# Antibody Fv variants against a putative Se/S carrier protein

The target was the putative Se/S carrier protein-like domain-containing protein from Bacillota.

Target sequence: MSSILAVFRSRAQTLDYVMRLKSNGINAAAVSTPREANVGCGLSAKIGTYDLARARNVLAYCNRSAFVGFFRVENNCGRTYVYPV

Starting Fv, with its heavy chain (HC) and light chain (LC) each numbered sequentially: VH: QVQLVESGGGVVQPGRSLRLSCAASGFTFSDYFMHWVRQAPGKGLEWVAVIFLGPSPRYSVDSVKGRFTISRDNSKNTLFLQMNSLRAEDTAVYYCAKDDFYGNKSSSLDVWGQGTTVTVSS VL: QSVLTQPPSVSAAPGQKVTISCSGSSSLTGIDGFSWYQQLPGTAPKLLIYDNSKRASGIPDRFSGSKSGTSTTLGITGLQTGDEADYYCGTLNLSTAAFVFGGGTKLTVL

A model of the two together, with the target as the first chain:
């Protein structure tokens, strides 16, 4: 099971991006940032792996001054793994 | 010093319109969500609307949807509430409030104006 | 109806302690953190507590906040007559982007 997180250092920018993703027809949610990411403000935008390209395009129209990056999150045998993408 | 000043309140008849303004100073206005909150005489606080960092997204309480529009002009540090089709139950003091949701803080309304009064009566 | 339920009133004598509860309904999900507001008679509300337990600038340490699940509690020790006010809890719903206030609690200091 895997998903993509967009990580910001600002909760406001995170929520702004989540709502912008939704308005563009992307299934997105604000979720707690896994500790394994070791960055951010504790709140991240969760999106499906197949939506990453569209999600990158949406970001261009958002306030992204505190944006850290996109990460793939995988849960495997009770462990969480986080990879930059 | 952070300051919010509301204006545009008054006495109007039902069905009429008013436009409230909120002048902001002392902070980077475009970094913060902004809210309108109202309080009817003798009643509690009721959240009315929020606007995010730009012209959108924006959200409002169900009772005002389709009638009230929140907006902002970041170049003039000003928040607005356009209030159409006013009803007696919209009578309240209207506050603008800054949402200290920047960085890693959870949402809180850290600065409030003194309010502007809207009275809707025949 | 508010999804945050507060008692309508509480009272205690000067120097005493009071707590004010704020209970979230079981349907309340996706909240970010609780804040508490004081409204003195005839004035605008003022932020007391943010992030569940952190005091706003200039707020004395006799005001405290805590969280348990979807509920939060404001504590006030060493009550003073100047603490007579209405108190509101609030939170942002991260799913709907709506800010929600509790119904308010009138504190009377006897």

All structures and binding effects described here were computed, and none was measured.

## The CDR-H2 and CDR-H3 loops

The first variant combined L to I at HC position 53 with Y to R at HC position 59, both in CDR-H2. It came out far behind the starting design in the prediction. HC L53 had rested against target Q13 and N63, and HC Y59 had grazed target M19. The variant could not be placed reliably on the target, so no new contacts explained the loss. The starting design remained the parent.

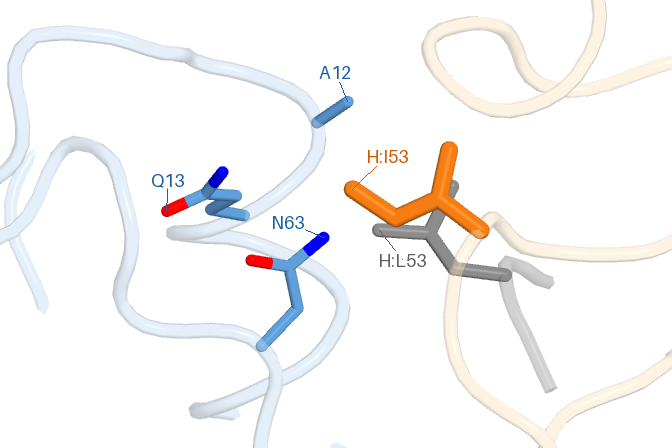
L to I at HC position 53, with the old side chain in gray, the new one in orange and target A12, Q13 and N63 in blue. Here and below, any dashes link polar atoms that lie close in one sampled model; only those that persist from model to model count as bonds in the text.

G to D at HC position 103, in CDR-H3, was predicted to be harmless but no improvement. The glycine had formed a main-chain hydrogen bond with the backbone of target R11, whereas the aspartate only skimmed target R9, S10, R11 and C41. That bond therefore appeared dispensable in this setting. The parent kept its glycine.

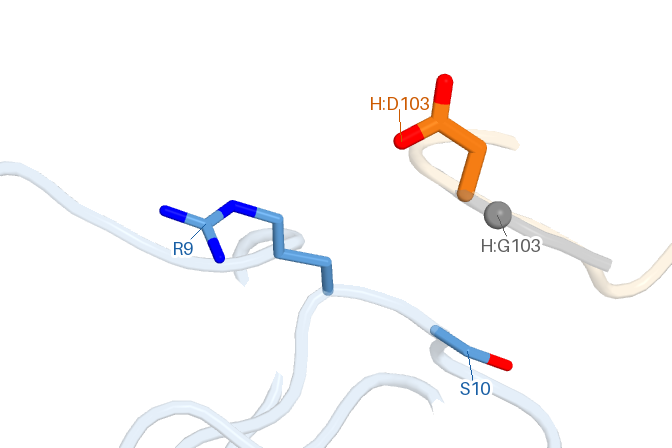
G to D at HC position 103, beside target R9 and S10.

P to L at HC position 57, in CDR-H2, outperformed the parent in silico. Proline had hardly reached target D16, M19 and R20, while leucine settled against them, probably because its longer side chain spanned the gap to the helix. HC F33 also gained contact with target D16, and the backbone of HC L53 hydrogen-bonded to that aspartate, although the backbone of HC S56 lost its bond to target R20. This variant became the parent.

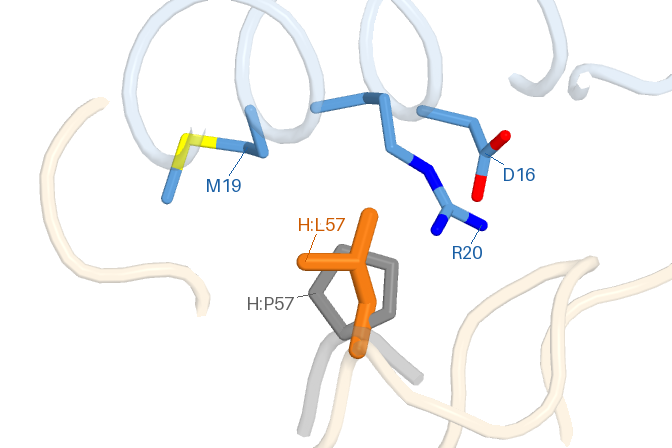
P to L at HC position 57, with target D16, M19 and R20.

Pairing F to I at HC position 52 with F to D at HC position 101 was predicted to be very harmful. HC F52 had covered target L15, D16 and M19, and HC F101 had lain against target R11, A12 and L15. No dependable bound structure emerged for the variant. Burying a carboxylate beside target A12 and L15 could have been costly, but the effects of the two substitutions could not be separated. Both were dropped.

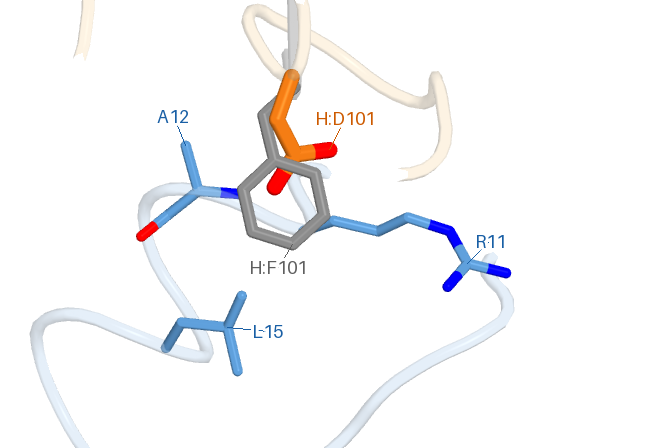
F to D at HC position 101, near target R11, A12 and L15.

N to D at HC position 104, in CDR-H3, left the prediction about level with the parent. Both side chains lay against target C41, which suggested that this contact accepted an amide or a similarly sized carboxylate. The parent was retained.

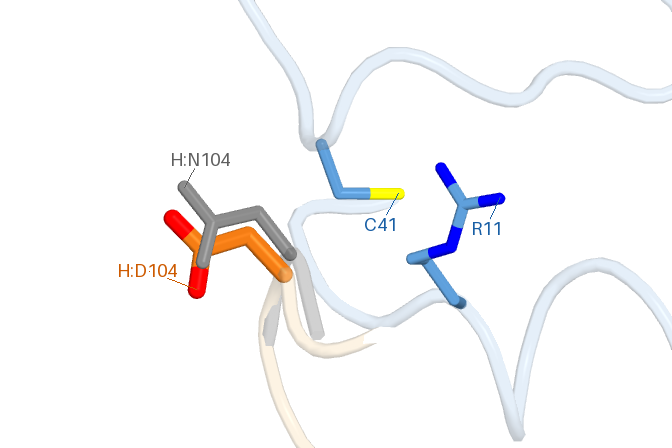
N to D at HC position 104, with target R11 and C41.

The next variant carried L to K at HC position 53, F to Y at HC position 101 and L to G at LC position 94, in CDR-L3. It underperformed severely in silico. In the parent, HC L53 had fitted against target Q13, D16 and N63, HC F101 had covered target R11, A12 and L15, and LC L94 had brushed target L15. With no trustworthy placement of the variant, the cause stayed unresolved, and it was set aside.

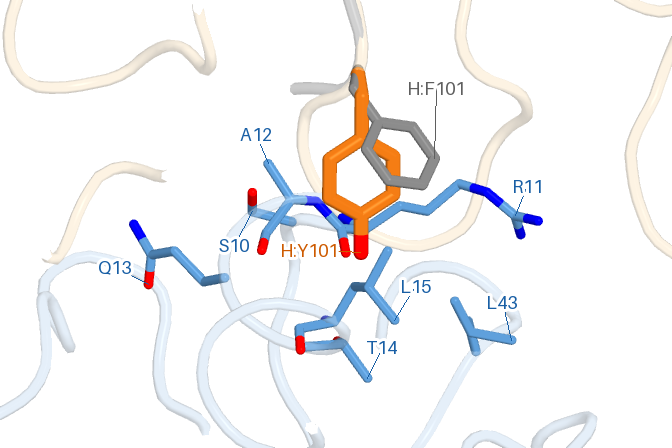
F to Y at HC position 101, laid onto the parent's pose, with target S10 through L15 and L43.

G to S at HC position 54, in CDR-H2, came out ahead in the prediction. Glycine had made only glancing contact with target D16 and R20. Serine hydrogen-bonded to both through its side chain, and to D16 through its backbone as well. A small hydroxyl that can both donate and accept hydrogen bonds seemed well suited to this acid and base, which lie a helical turn apart. The serine was carried forward.

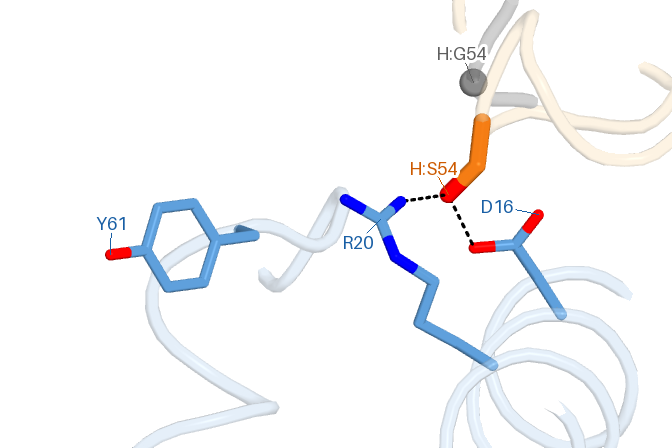
G to S at HC position 54, with target D16, R20 and Y61.

## Side chains facing target R11 to M19

F to Y at HC position 33, in CDR-H1, together with F to H at HC position 101, made little predicted difference. HC Y33 kept the ring's contact with target A12 and L15 and added hydrogen bonds to the backbone of target A12 and D16. HC H101 held on to target R11 and A12 but no longer reached L15. The polar gain may have offset the nonpolar loss. Neither substitution was kept.

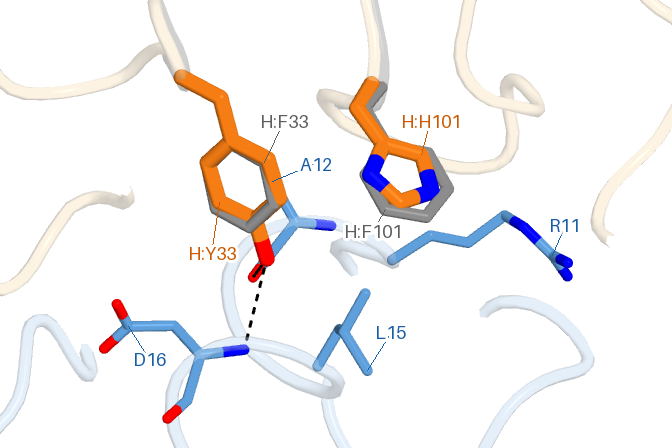
F to H at HC position 101 and F to Y at HC position 33, with target R11, A12, L15 and D16.

On its own, F to Y at HC position 101 was predicted to be neutral. Tyrosine preserved the contacts with target R11, A12 and L15, including the main-chain bond to A12, and LC L94 closed in on target L15. The earlier triple variant containing this tyrosine had therefore more likely suffered from its other substitutions or from the combination, though its parent differed. The tyrosine was not adopted.

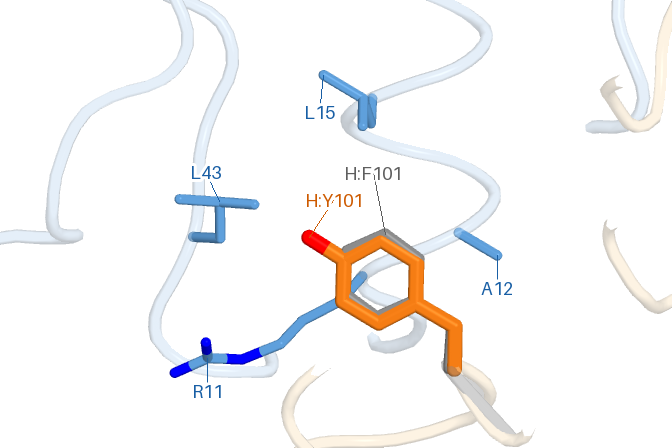
F to Y at HC position 101, among target R11, A12, L15 and L43.

A variant with F to V at HC position 52 and N to D at HC position 104 outperformed the parent in silico. Valine gave up the ring's hold on target L15, D16 and M19, only grazing D16, while HC D104 stayed against target C41. The backbone of LC S95 gained a hydrogen bond to target K22, and HC L57 lost contact with target D16. The local contacts did not explain the gain. Since the aspartate alone had been neutral in an earlier parent, removing the bulky ring may have let the Fv settle differently. Both substitutions passed into the new parent.

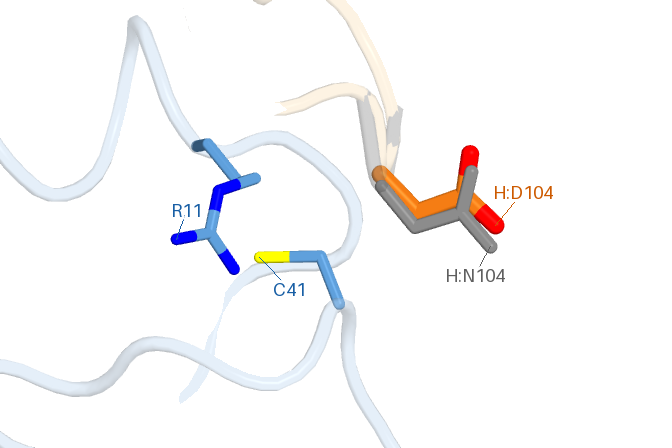
N to D at HC position 104, next to target R11 and C41.

V to L at HC position 52, F to M at HC position 101 and D to E at LC position 32, in CDR-L1, were together predicted to be helpful. HC L52 reached target D16 and M19 more fully than valine had. HC M101 lay against target R11 and A12, without the phenylalanine's L15 contact or main-chain bond to A12. LC E32 preserved the salt bridge to target R11.

Elsewhere, HC L57 regained target D16 as HC F33 lost it, and LC I31 met target V31. Leucine may have filled the space without a ring's bulk, but no single substitution could be credited. All three were carried forward.

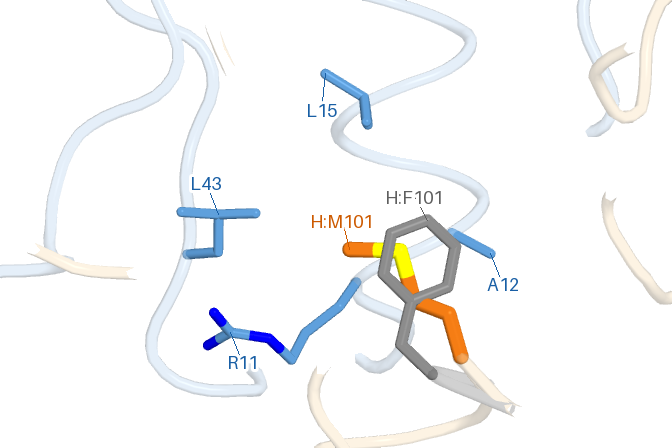
F to M at HC position 101, with target R11, A12, L15 and L43.

## HC position 53 and CDR-L1

F to L at HC position 33, L to K at HC position 53 and I to Y at LC position 31 jointly came out behind in the prediction. HC L33 scarcely reached target A12 and L15, which the ring had covered. HC K53 kept target A12 but lost Q13 and D16, and LC Y31 found no lasting replacement for target V31. HC L52 shifted from target D16 to L15, while LC L94 and A97 lost target L15 and M19, respectively. The fit along the helix appeared looser, and the parent stood.

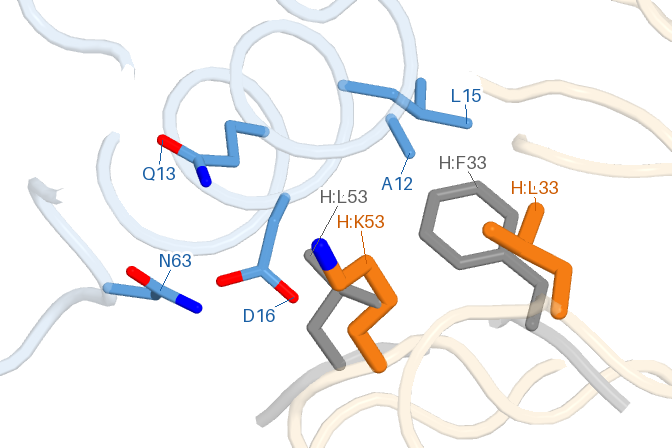
L to K at HC position 53 and F to L at HC position 33, with target A12, Q13, L15, D16 and N63.

Another variant joined L to R at HC position 53, Y to M at HC position 59 and I to V at LC position 31. It underperformed by a wide margin in silico. Arginine only skimmed target A12, Q13, D16 and N63, without leucine's backbone bond to D16. HC M59 lost the tyrosine's contact with target M19, and HC S56 lost a hydrogen bond to target R20. LC V31 traded target V31 for S32, L43 and a backbone bond to R11, apparently too little to make up for the CDR-H2 losses. The variant was discarded.

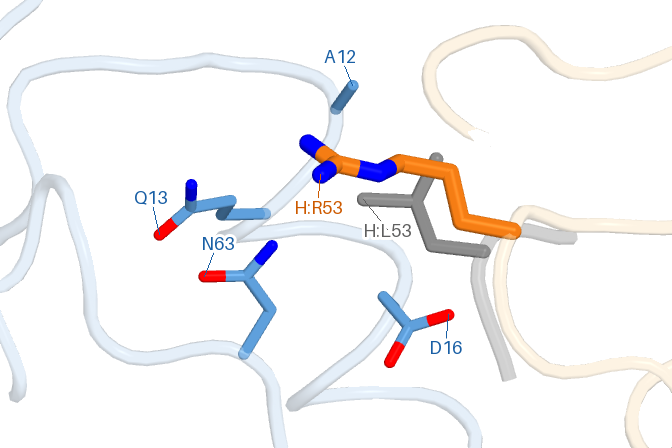
L to R at HC position 53, with target A12, Q13, D16 and N63.

L to R at HC position 53, now with I to N at LC position 31, was predicted to be harmful. Arginine retained the backbone bond to target D16 but not leucine's close fit against A12, Q13 and D16. LC N31 left target V31 and hydrogen-bonded to target R11 and S32. HC L52 also lost target D16, and LC A97 lost target M19. Keeping HC Y59 may have made this loss milder than the preceding one, although the LC substitutions also differed. The parent was unchanged.

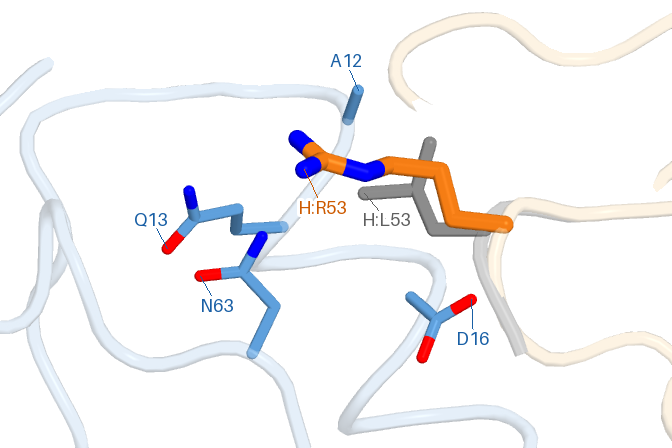
L to R at HC position 53, facing target A12, Q13, D16 and N63.

## The CDR3 loops and CDR-H2

L to N at HC position 57, M to V at HC position 101 and A to L at LC position 97 fell behind the parent in the prediction. HC N57 exchanged leucine's broad contact with target D16, M19 and R20 for hydrogen bonds to D16. HC V101 stayed against target R11 and A12 and added a main-chain bond to A12, and LC L97 still met target M19. HC S56 lost its bond to target R20, and LC L94 lost target L43. Reduced nonpolar contact at HC position 57 was a plausible cause, but it was not isolated. None of the three was kept.

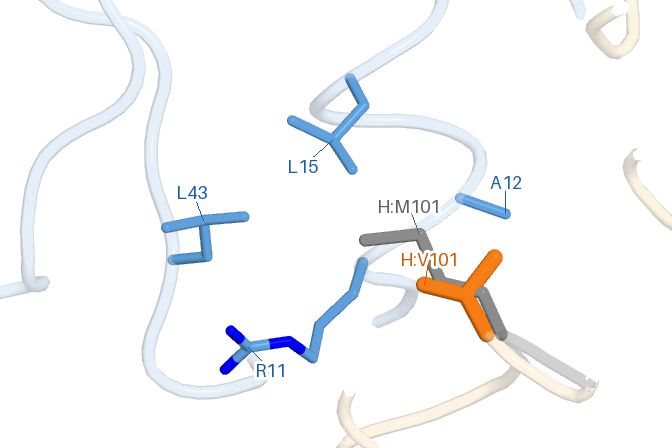
M to V at HC position 101, with target R11, A12, L15 and L43.

L to M at LC position 92, in CDR-L3, performed much like the parent in silico. Either side chain only brushed target L15, so the position seemed too peripheral for such a conservative exchange to matter. Leucine stayed.

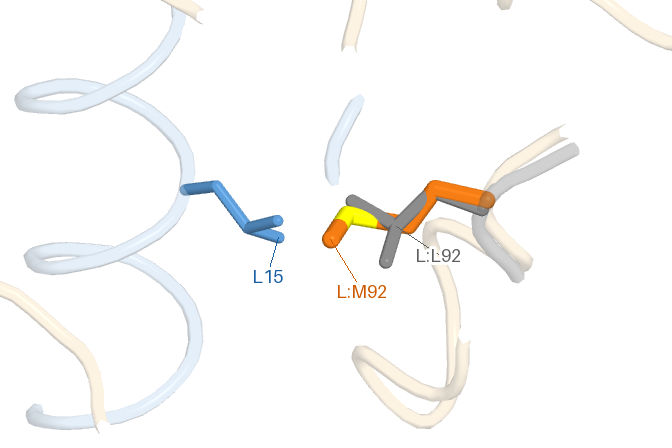
L to M at LC position 92, near target L15.

L to F at HC position 53 with Y to G at HC position 102 came out about even in the prediction. Phenylalanine kept leucine's contacts and extended to target N63. HC Y102 had made no persistent contact, and glycine only grazed target S10, R11 and A12. HC F33 shifted from target L15 to D16, while HC S54 lost its hydrogen bonds to target D16. Gains and losses may have balanced, and the parent was retained.

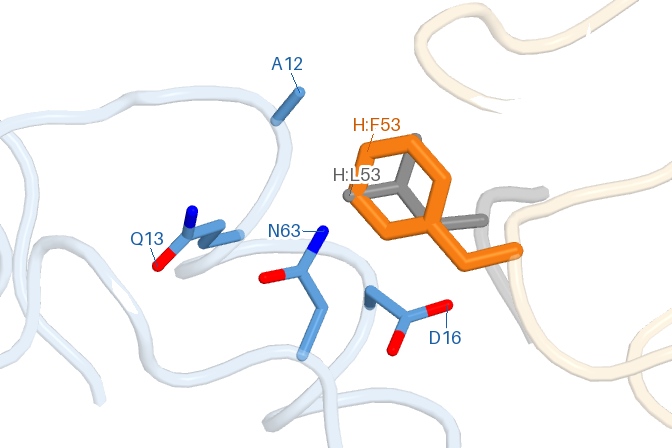
L to F at HC position 53, with target A12, Q13, D16 and N63.

D to I at HC position 104 was predicted to be harmless, with no advantage. Isoleucine kept the contact with target C41 and added a backbone hydrogen bond to target R11, while LC E32 lost its salt bridge to that arginine. The C41 contact thus seemed indifferent to side-chain polarity. The substitution was not carried forward.

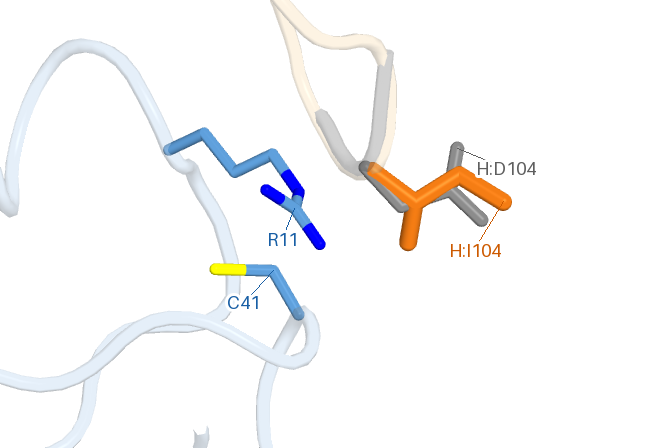
D to I at HC position 104, with target R11 and C41.

## The whole interface

The best design was the variant that brought in HC L52, HC M101 and LC E32, on a parent already carrying HC S54, L57 and D104. It came out far ahead of the starting design in the prediction, and its interface was modelled with confidence.

Best design: VH: QVQLVESGGGVVQPGRSLRLSCAASGFTFSDYFMHWVRQAPGKGLEWVAVILLSPSLRYSVDSVKGRFTISRDNSKNTLFLQMNSLRAEDTAVYYCAKDDMYGDKSSSLDVWGQGTTVTVSS VL: QSVLTQPPSVSAAPGQKVTISCSGSSSLTGIEGFSWYQQLPGTAPKLLIYDNSKRASGIPDRFSGSKSGTSTTLGITGLQTGDEADYYCGTLNLSTAAFVFGGGTKLTVL

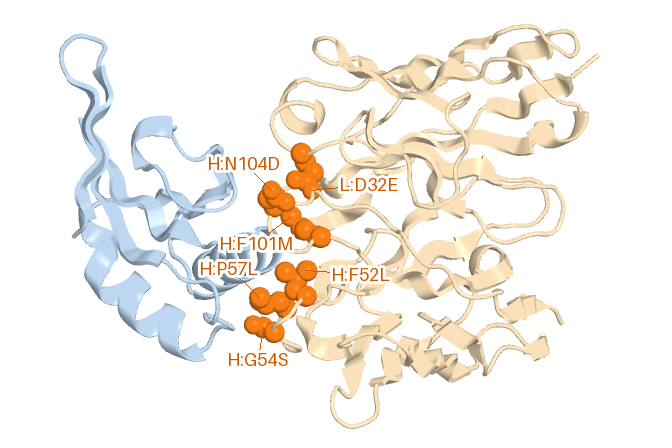
The whole final complex, with the target in pale blue, the Fv in pale orange and side chains that differ from the start as orange spheres.

The predictions favored a binder that covered the target helix from R11 to R20 with mostly nonpolar side chains and offered polar partners to its charged residues. The clearest support, from single substitutions, was for leucine at HC position 57, across target D16, M19 and R20, and serine at HC position 54, bridging target D16 and R20.

Less direct evidence favored an aromatic ring at HC position 33, leucine at HC position 52, leucine or phenylalanine at HC position 53 and tyrosine at HC position 59. HC position 101 accommodated methionine or an aromatic side chain against target R11 and A12. On the LC, the favored design placed an acid at position 32 opposite target R11, with nonpolar residues at positions 31, 94 and 97 against target V31, L15 and M19, respectively. HC positions 102 to 104 and LC position 92 tolerated the substitutions tried.

The predictions disfavored variants with lysine or arginine at HC position 53, asparagine at HC position 57, aspartate at HC position 101 or a replacement for HC Y59. Variants with isoleucine at HC position 52 or 53 also fared badly. Each of these came with other substitutions, so they remained cautions drawn from combinations. Overall, new hydrogen bonds were favored where they added to a close fit along the helix, and they did not appear to compensate for losing that fit.